# Minibinder edits against a Flavobacteriales DUF1800 protein

This site on the DUF1800 domain-containing protein of a Flavobacteriales bacterium posed a problem of mixed chemistry. Aromatic and aliphatic side chains lay among charged groups and loops, so a binder had to cover oily surface without stranding polar atoms away from water.

Target sequence: MALIVLLLVAPGCRPEPDVSFELQGLEVTPGFATKDRLKTNEQWVAIVHTNLFQAGMPANDLYNAARVFESIGDQSIAREVLLSNFFNQPDLDLLTREEMLEDLDAFIDETYLRFYTRFPTQAERTFVREFVLNNPGMTPELVYMSFSLSDEYRYY

Starting design, a 94-residue minibinder: NNEKLVDKEKSKKARKLAKKILKFIDDNKDNDDDDVEEEIIELIEELLDLLLPEAEEFYREVFNEMKNLPKLFRKSFYQLLTEDILRRIEEEEQ

Structure prediction before any mutation:
């Protein structure tokens, strides 16, 4: 345990990214169907709310969210503001990092299914798994935030 | 059939480019501007163009598959890809 941590934090002694990523990347899945229809701002906010809370967004709250997009102008900033509000709500029930790690591959697969409606490729699963394991600050919250803001999630 | 990565004539150029990419990523590790990512992508595509056809095909397929990751993951992926290419160049120079 301690020797592994020392190797990971020692500058200039960081292990080379290992061969497992390279080997798993050899299995290129057939081209996933390209999503080709951009979500509207209202669709995006309603869908992300459902993915986070497993419940529909009330119509008045959806209207108010649409006004955030109108008020801010910069759509990327508006999405970040709306997500910050969602992640600060006390009824958001996310796994802890410890719970995520109990079956990390299952968490990754479920995240892809929830946000992208597909499984990860073997290369994606392997990379995200190793990234989470090598970065102790990665939490289910950060994973969900990153998927919510991703380019793929912008499209159907 | 991924045993040979790069022609001897192109090996030095590929090594220098890989090191340039890694330095650029490190110099911009806290910079999330899309312009930075576009430059990284352009440099990686130049690096891939230097590889022999079978190696190029392998790394290009991985690169195209993985650049769809959420933004948080992509810079670390670009670093890993470039490091793997550099490692193989240096092994072949032995």
């Amino acid at each position: 345990m301690a020797l592994i941590v020392l190797l990971l934090v020692a500058p200039g002694c960081r292990p080379e990214p290992d061969v497992s990523f390279e080997l798993q990347g050899l299995e290129v899945t057939p081209g996933f169907a390209t999503k080709d229809r951009l979500k509207t701002n209202e669709q995006w906010v309603a869908i992300v709310h459902t993915n986070l809370f497993q419940a529909g967004m009330p119509a008045n709250d959806l209207y108010n969210a649409a006004r955030v997009f109108e008020s801010i102008g910069d759509q990327s900033i508006a999405r970040e503001v709306l997500l910050s509000n969602f992640f600060n709500q006390p009824d958001l029930d996310l796994l802890t990092r410890e719970e995520m790690l109990e079956d990390l591959d299952a968490f990754i697969d479920e995240t892809y299914l929830r946000f992208y409606t597909r499984f990860p490729t073997q290369a994606e699963r392997t990379f995200v798994r190793e990234f989470v394991l090598n970065n102790p600050g990665m939490t289910p919250e950060l994973v969900y935030m990153s998927f919510s803001l991703s380019d793929e999630y912008r499209y159907y | 059939n991924n045993e040979k990565l790069v022609d001897k004539e192109k090996s030095k150029k590929a090594r220098k480019l890989a090191k340039k990419i890694l330095k650029f990523i490190d110099d911009n590790k806290d910079n999330d501007d899309d312009d930075v990512e576009e430059e990284i992508i352009e440099l990686i595509e130049e690096l891939l163009d230097l590889l022999l056809p079978e190696a190029e095909e392998f790394y290009r397929e991985v690169f195209n598959e993985m650049k769809n990751l959420p933004k948080l993951f992509r810079k670390s992926f670009y670093q890993l890809l470039t490091e793997d290419i550099l490692r193989r160049i240096e092994e072949e120079e032995q």

All structures and binding effects here were computed, and no binder was made or tested. Each variant was built on the running best, initially the starting design, and compared with it. Edited positions always refer to the binder.

## M66→K and D84→S

Introducing M66→K with D84→S gave much looser predicted binding. In helix 3, M66 had rested against target A123, E124 and F127, whereas D84 in helix 4 had no consistent partner. The variant could not be placed reliably on the target. A charge beside the phenyl ring was a plausible cause, but the edits were not tried separately. Both were discarded.

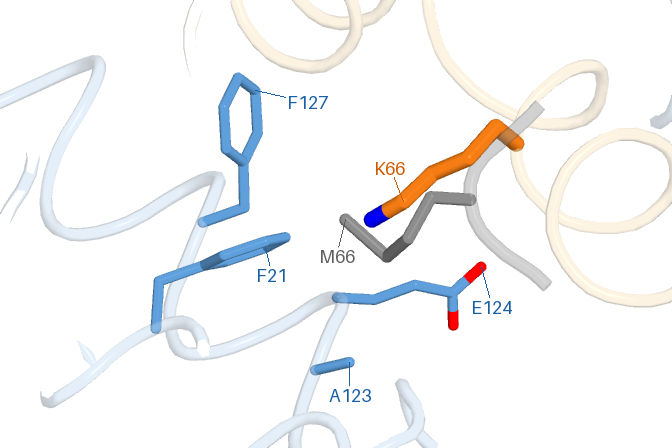
M66→K overlaid on the earlier pose near target F21, A123, E124 and F127, with the old side chain gray, the new one orange and target residues blue. Only one of the repeated predictions is pictured each time, with dashes for its possible hydrogen bonds; the text goes by what most predictions agree on, which may be fewer bonds.

## L69→D

For binding to the target, L69→D was computed to be strongly unfavorable. The leucine, in the loop between helices 3 and 4, had lain against target F127, and with aspartate no dependable pose emerged. A short, charged side chain probably could not replace that nonpolar contact. L69 stayed.

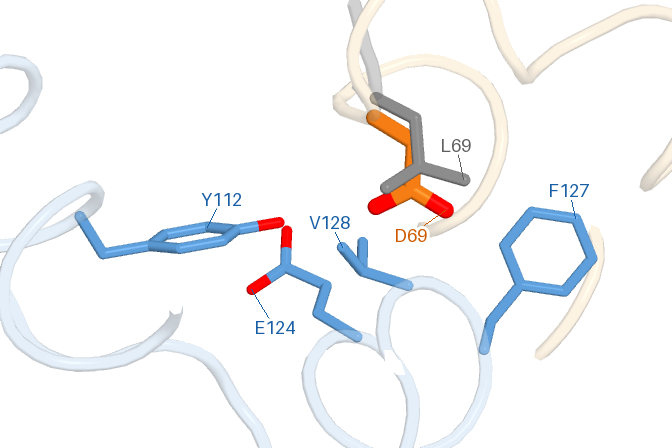
L69→D overlaid on the earlier pose near target Y112, E124, F127 and V128.

## P70→G

Judged against the running best, P70→G greatly diminished predicted binding. This loop proline had fitted against target S146, F147 and S150, while the glycine variant had no trustworthy placement. Glycine removed both the ring and its restraint on the backbone, and either loss could have mattered. Proline was retained.

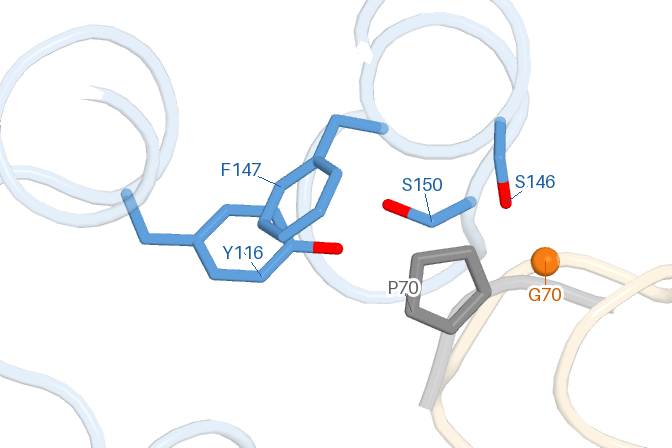
P70→G with target Y116, S146, F147 and S150.

## E65→F

Per the model, E65→F probably lowered affinity by a wide margin. From helix 3, the glutamate had touched target T121 and hydrogen-bonded to it. Phenylalanine left the binding mode uncertain, perhaps because its bulky ring could not supply that bond. The edit was dropped.

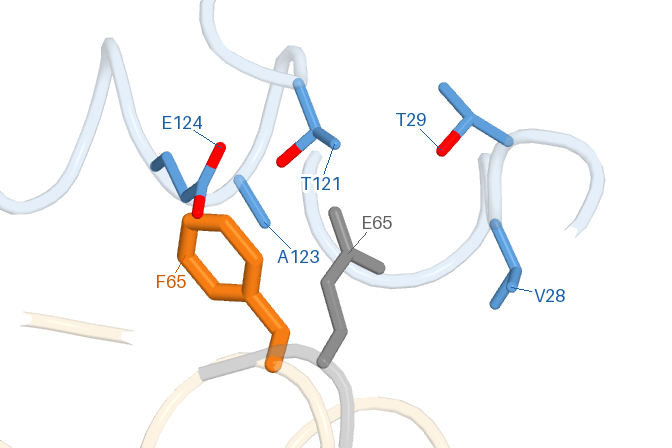
E65→F overlaid on the earlier pose near target V28, T29, T121, A123 and E124.

## F73→E

Variant F73→E behaved in the prediction as a severely compromised binder. In helix 4, F73 had nestled among target F127, V128, F131, M138 and F147. No credible complex was obtained with glutamate, whose charge would presumably be costly to bury in this hydrophobic cluster. F73 remained.

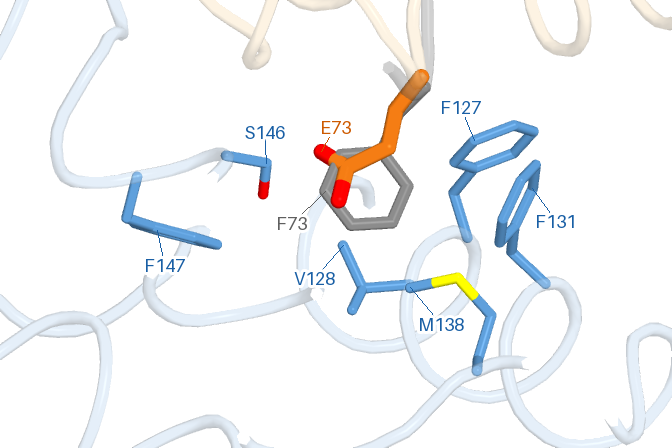
F73→E overlaid on the earlier pose near target F127, V128, F131, M138, S146 and F147.

## F58→H

When F58→H was introduced, modelled binding became looser. Neither residue held a lasting target contact from this helix 3 position, so the contacts did not explain the loss. The histidine was not kept.

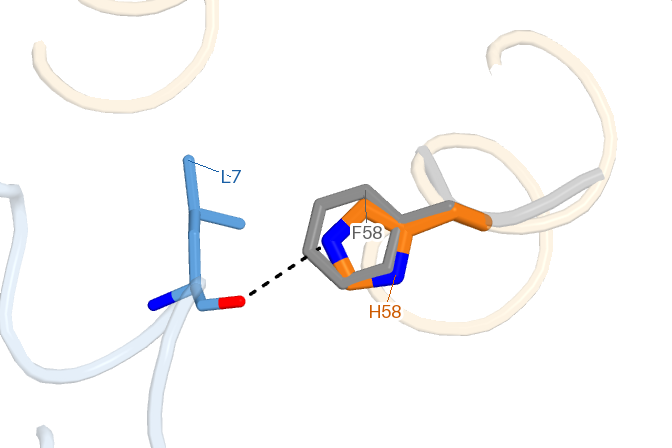
F58→H near target L7, with the old binder overlaid on the new pose.

## L80→F

The computed effect of L80→F on binding was essentially nil. Leucine and phenylalanine both reached target F127 from helix 4, and the larger ring found no further partner. Either hydrophobic shape apparently served, and the running best was unchanged.

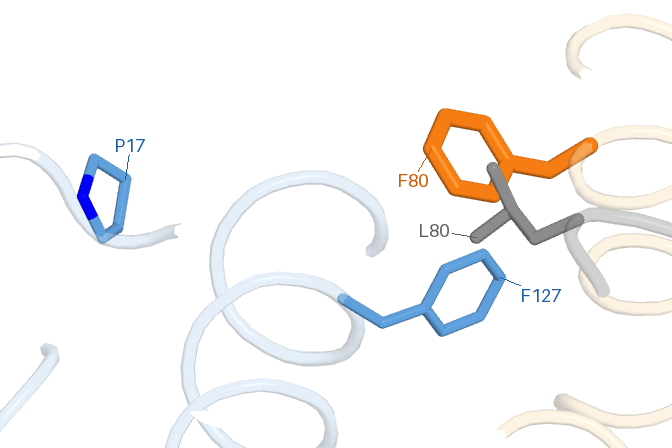
L80→F with target P17 and F127.

## L80→M

Relative to the running best, L80→M left predicted binding about the same. Methionine preserved the contact with target F127 and, in a shifted pose, also met target M1 and I4. Those additions brought no evident benefit, so L80 stayed.

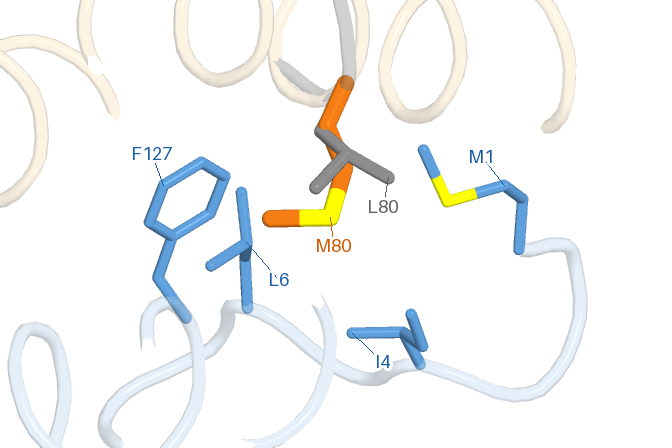
L80→M near target M1, I4, L6 and F127, with the old binder overlaid on the new pose.

## E65→Q and Q79→M

According to the model, E65→Q with Q79→M probably boosted affinity. Glutamine kept the hydrogen bond to target T121 without a negative charge, although the packing against that residue lapsed. Position 79 in helix 4 had no persistent target contact before or after.

Elsewhere, binder F58 and L81 gained contact with target L23, and binder L80 with target V19. This wider hydrophobic coverage may have helped, but neither edit could be credited alone. Both entered the running best.

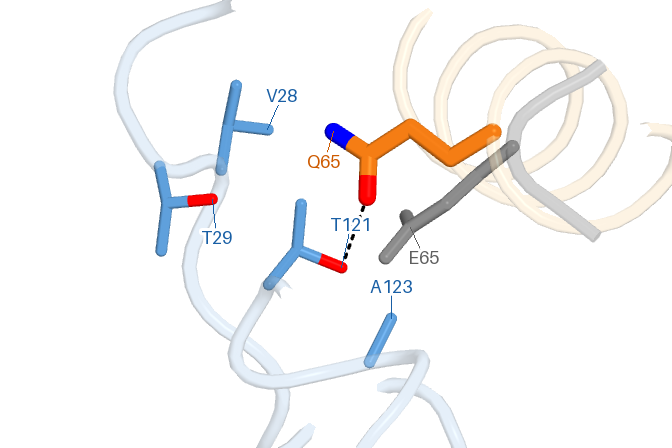
E65→Q with target V28, T29, T121 and A123.

## F77→Y

Variant F77→Y was predicted to be an improved binder. In helix 4, the phenylalanine had touched only target F127. Tyrosine lay against target V19, F21, F127 and F131 and hydrogen-bonded to the backbone of F127 and F131. Its hydroxyl seemed to add a polar anchor while the ring still suited the aromatic surroundings.

Binder N68 also gained hydrogen bonds to target E124 and E152, and binder E61 met target P30. Binder Y59 lost target L23, and binder M66 lost target A123 and E124. Y77 was carried forward.

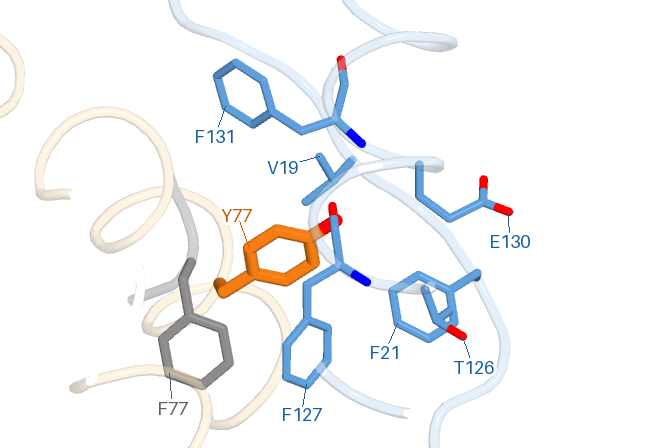
F77→Y with target V19, F21, T126, F127, E130 and F131.

## F58→N

With F58→N introduced, expected binding was far looser. By now F58 lay against target Q24 and V28, and the small, polar asparagine held neither. The pose moved, and binder Y59 lost its hydrogen bond to target Q24 while binder E61 left target V28 and P30.

Renewed contacts from binder M66 to target A123 and E124, and from binder L80 to target F127, did not compensate. Together with the histidine result, this suggested a need for a large nonpolar side chain here. F58 was retained.

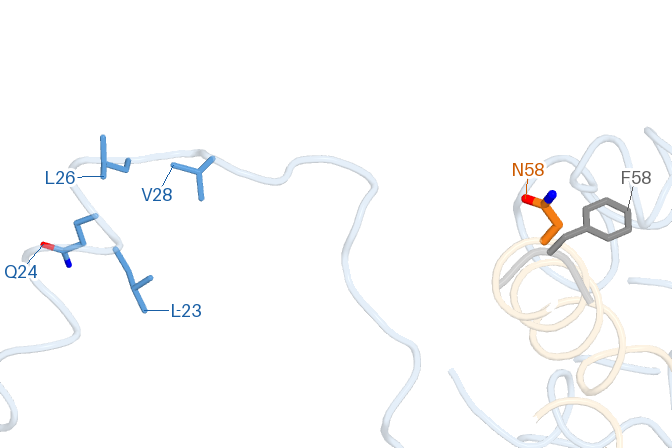
F58→N with target L23, Q24, L26 and V28.

## N68→R

For the target interaction, N68→R was computed to be favorable. The helix 3 asparagine had hydrogen-bonded to target E124 and E152. Arginine gave up E124, formed a salt bridge with E152 and hydrogen-bonded to the backbone of target F32. Binder E61 traded its contact with target P30 for a hydrogen bond to the backbone of target G31.

The arginine also came close to the positive charges of target K35 and R118, but the new bonds apparently outweighed any repulsion. R68 joined the running best.

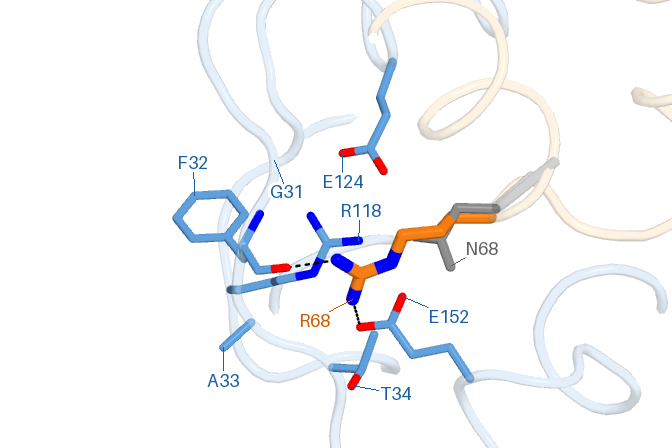
N68→R with target G31, F32, A33, T34, R118, E124 and E152.

## F58→N again

Against the updated running best, F58→N sharply diminished predicted binding. The contacts with target Q24 and V28 vanished again and the pose shifted. Binder Y59 lost its bond to target Q24, and binder E61 lost both target V28 and the G31 backbone. Binder M66 and L80 regained the same partners as before. R68 evidently could not make up for the missing ring, and F58 stayed.

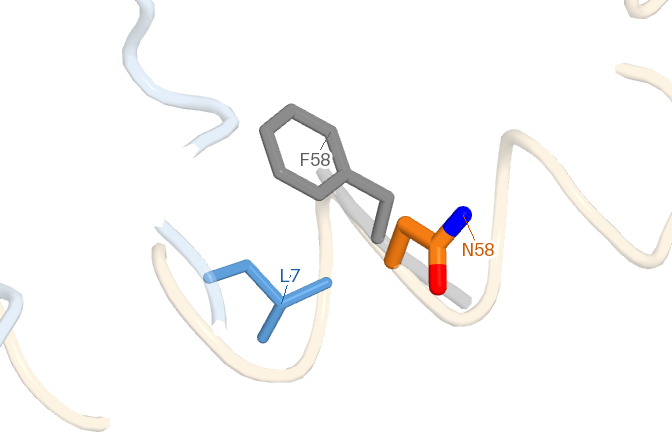
F58→N near target L7, with the old binder overlaid on the new pose.

## K75→R

Per the model, K75→R probably did little to affinity. Neither side chain engaged the target consistently from helix 4, and the positive charge was conserved. Binder M79 lost a contact with target P17 at no apparent cost. The edit was not adopted.

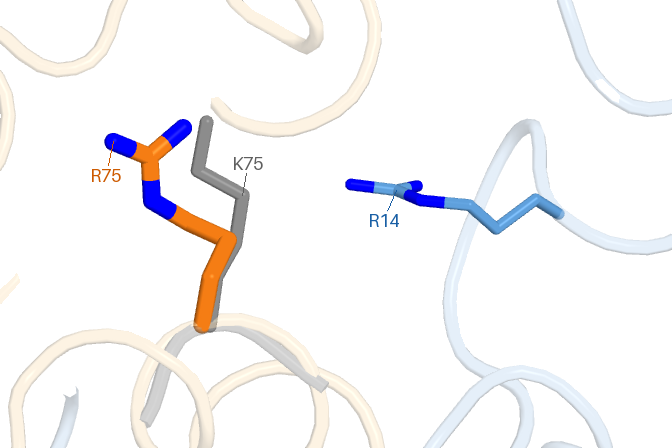
K75→R with target R14.

## L69→F and L80→I

The variant carrying L69→F and L80→I was modelled as a badly compromised binder. L69 had contacted target F127, and L80 by this stage lay against target P17, V19 and F21. With both changed, no reliable pose was found.

Both replacements were hydrophobic, which pointed to shape. Phenylalanine may have crowded the loop, or the β-branched isoleucine may have fitted helix 4 poorly. The earlier tolerance at position 80 involved different contacts and could not settle the question. Both leucines stayed.

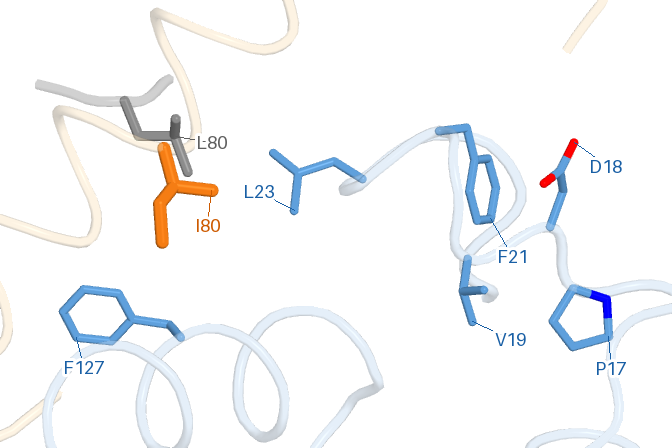
L80→I with target P17, D18, V19, F21, L23 and F127.

## R74→L

Introducing R74→L led to much looser predicted binding. The helix 4 arginine had formed a salt bridge with target D151, and leucine found no stable partner. Binder F73 gained contact with target F127, but hydrogen bonds disappeared between binder Y59 and target Q24, binder E61 and the target G31 backbone, and binder Y77 and the target F127 backbone. The salt bridge may therefore have helped position the wider interface. R74 was kept.

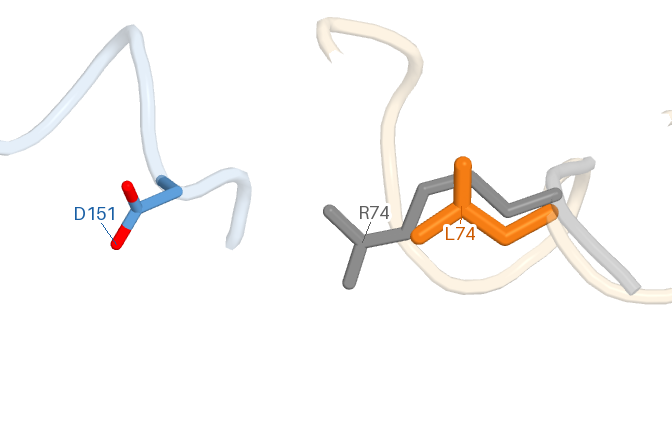
R74→L with target D151.

## The final design

The overall best carried E65→Q, N68→R, F77→Y and Q79→M. Its predicted binding was far better than that of the start, and its interface was modelled with confidence.

Final sequence: NNEKLVDKEKSKKARKLAKKILKFIDDNKDNDDDDVEEEIIELIEELLDLLLPEAEEFYREVFNQMKRLPKLFRKSYYMLLTEDILRRIEEEEQ

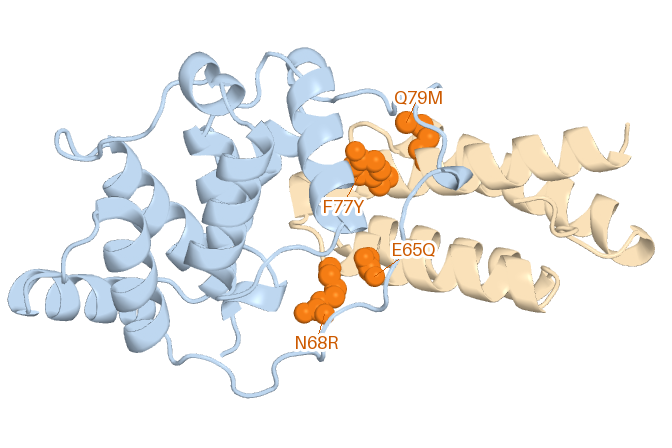
The whole final complex, with the target pale blue, the binder pale orange and side chains that differ from the start as orange spheres.

## What the target wanted from a binder

The predictions favored a hydrophobic center, with binder M66 and L69 on target F127, binder P70 against target S146, F147 and S150, and binder L72 and F73 against target F131 and M138. Tyrosine suited binder position 77, where it combined aromatic packing with a backbone hydrogen bond. Binder F58 extended the interface to target Q24 and V28, and binder L80 covered target P17, V19 and F21.

Around this center, the predictions favored specific polar partners. Arginines at binder positions 68 and 74 paired with target E152 and D151, and a hydrogen-bonding side chain at 65 met target T121. Glutamine filled that role, though its benefit was seen only alongside M79.

The computed results argued against acidic residues at binder positions 69 and 73, glycine at 70, polar replacements for F58, phenylalanine at 65 and leucine at 74. The pairs M66→K with D84→S and L69→F with L80→I were also disfavored, without showing which member was responsible.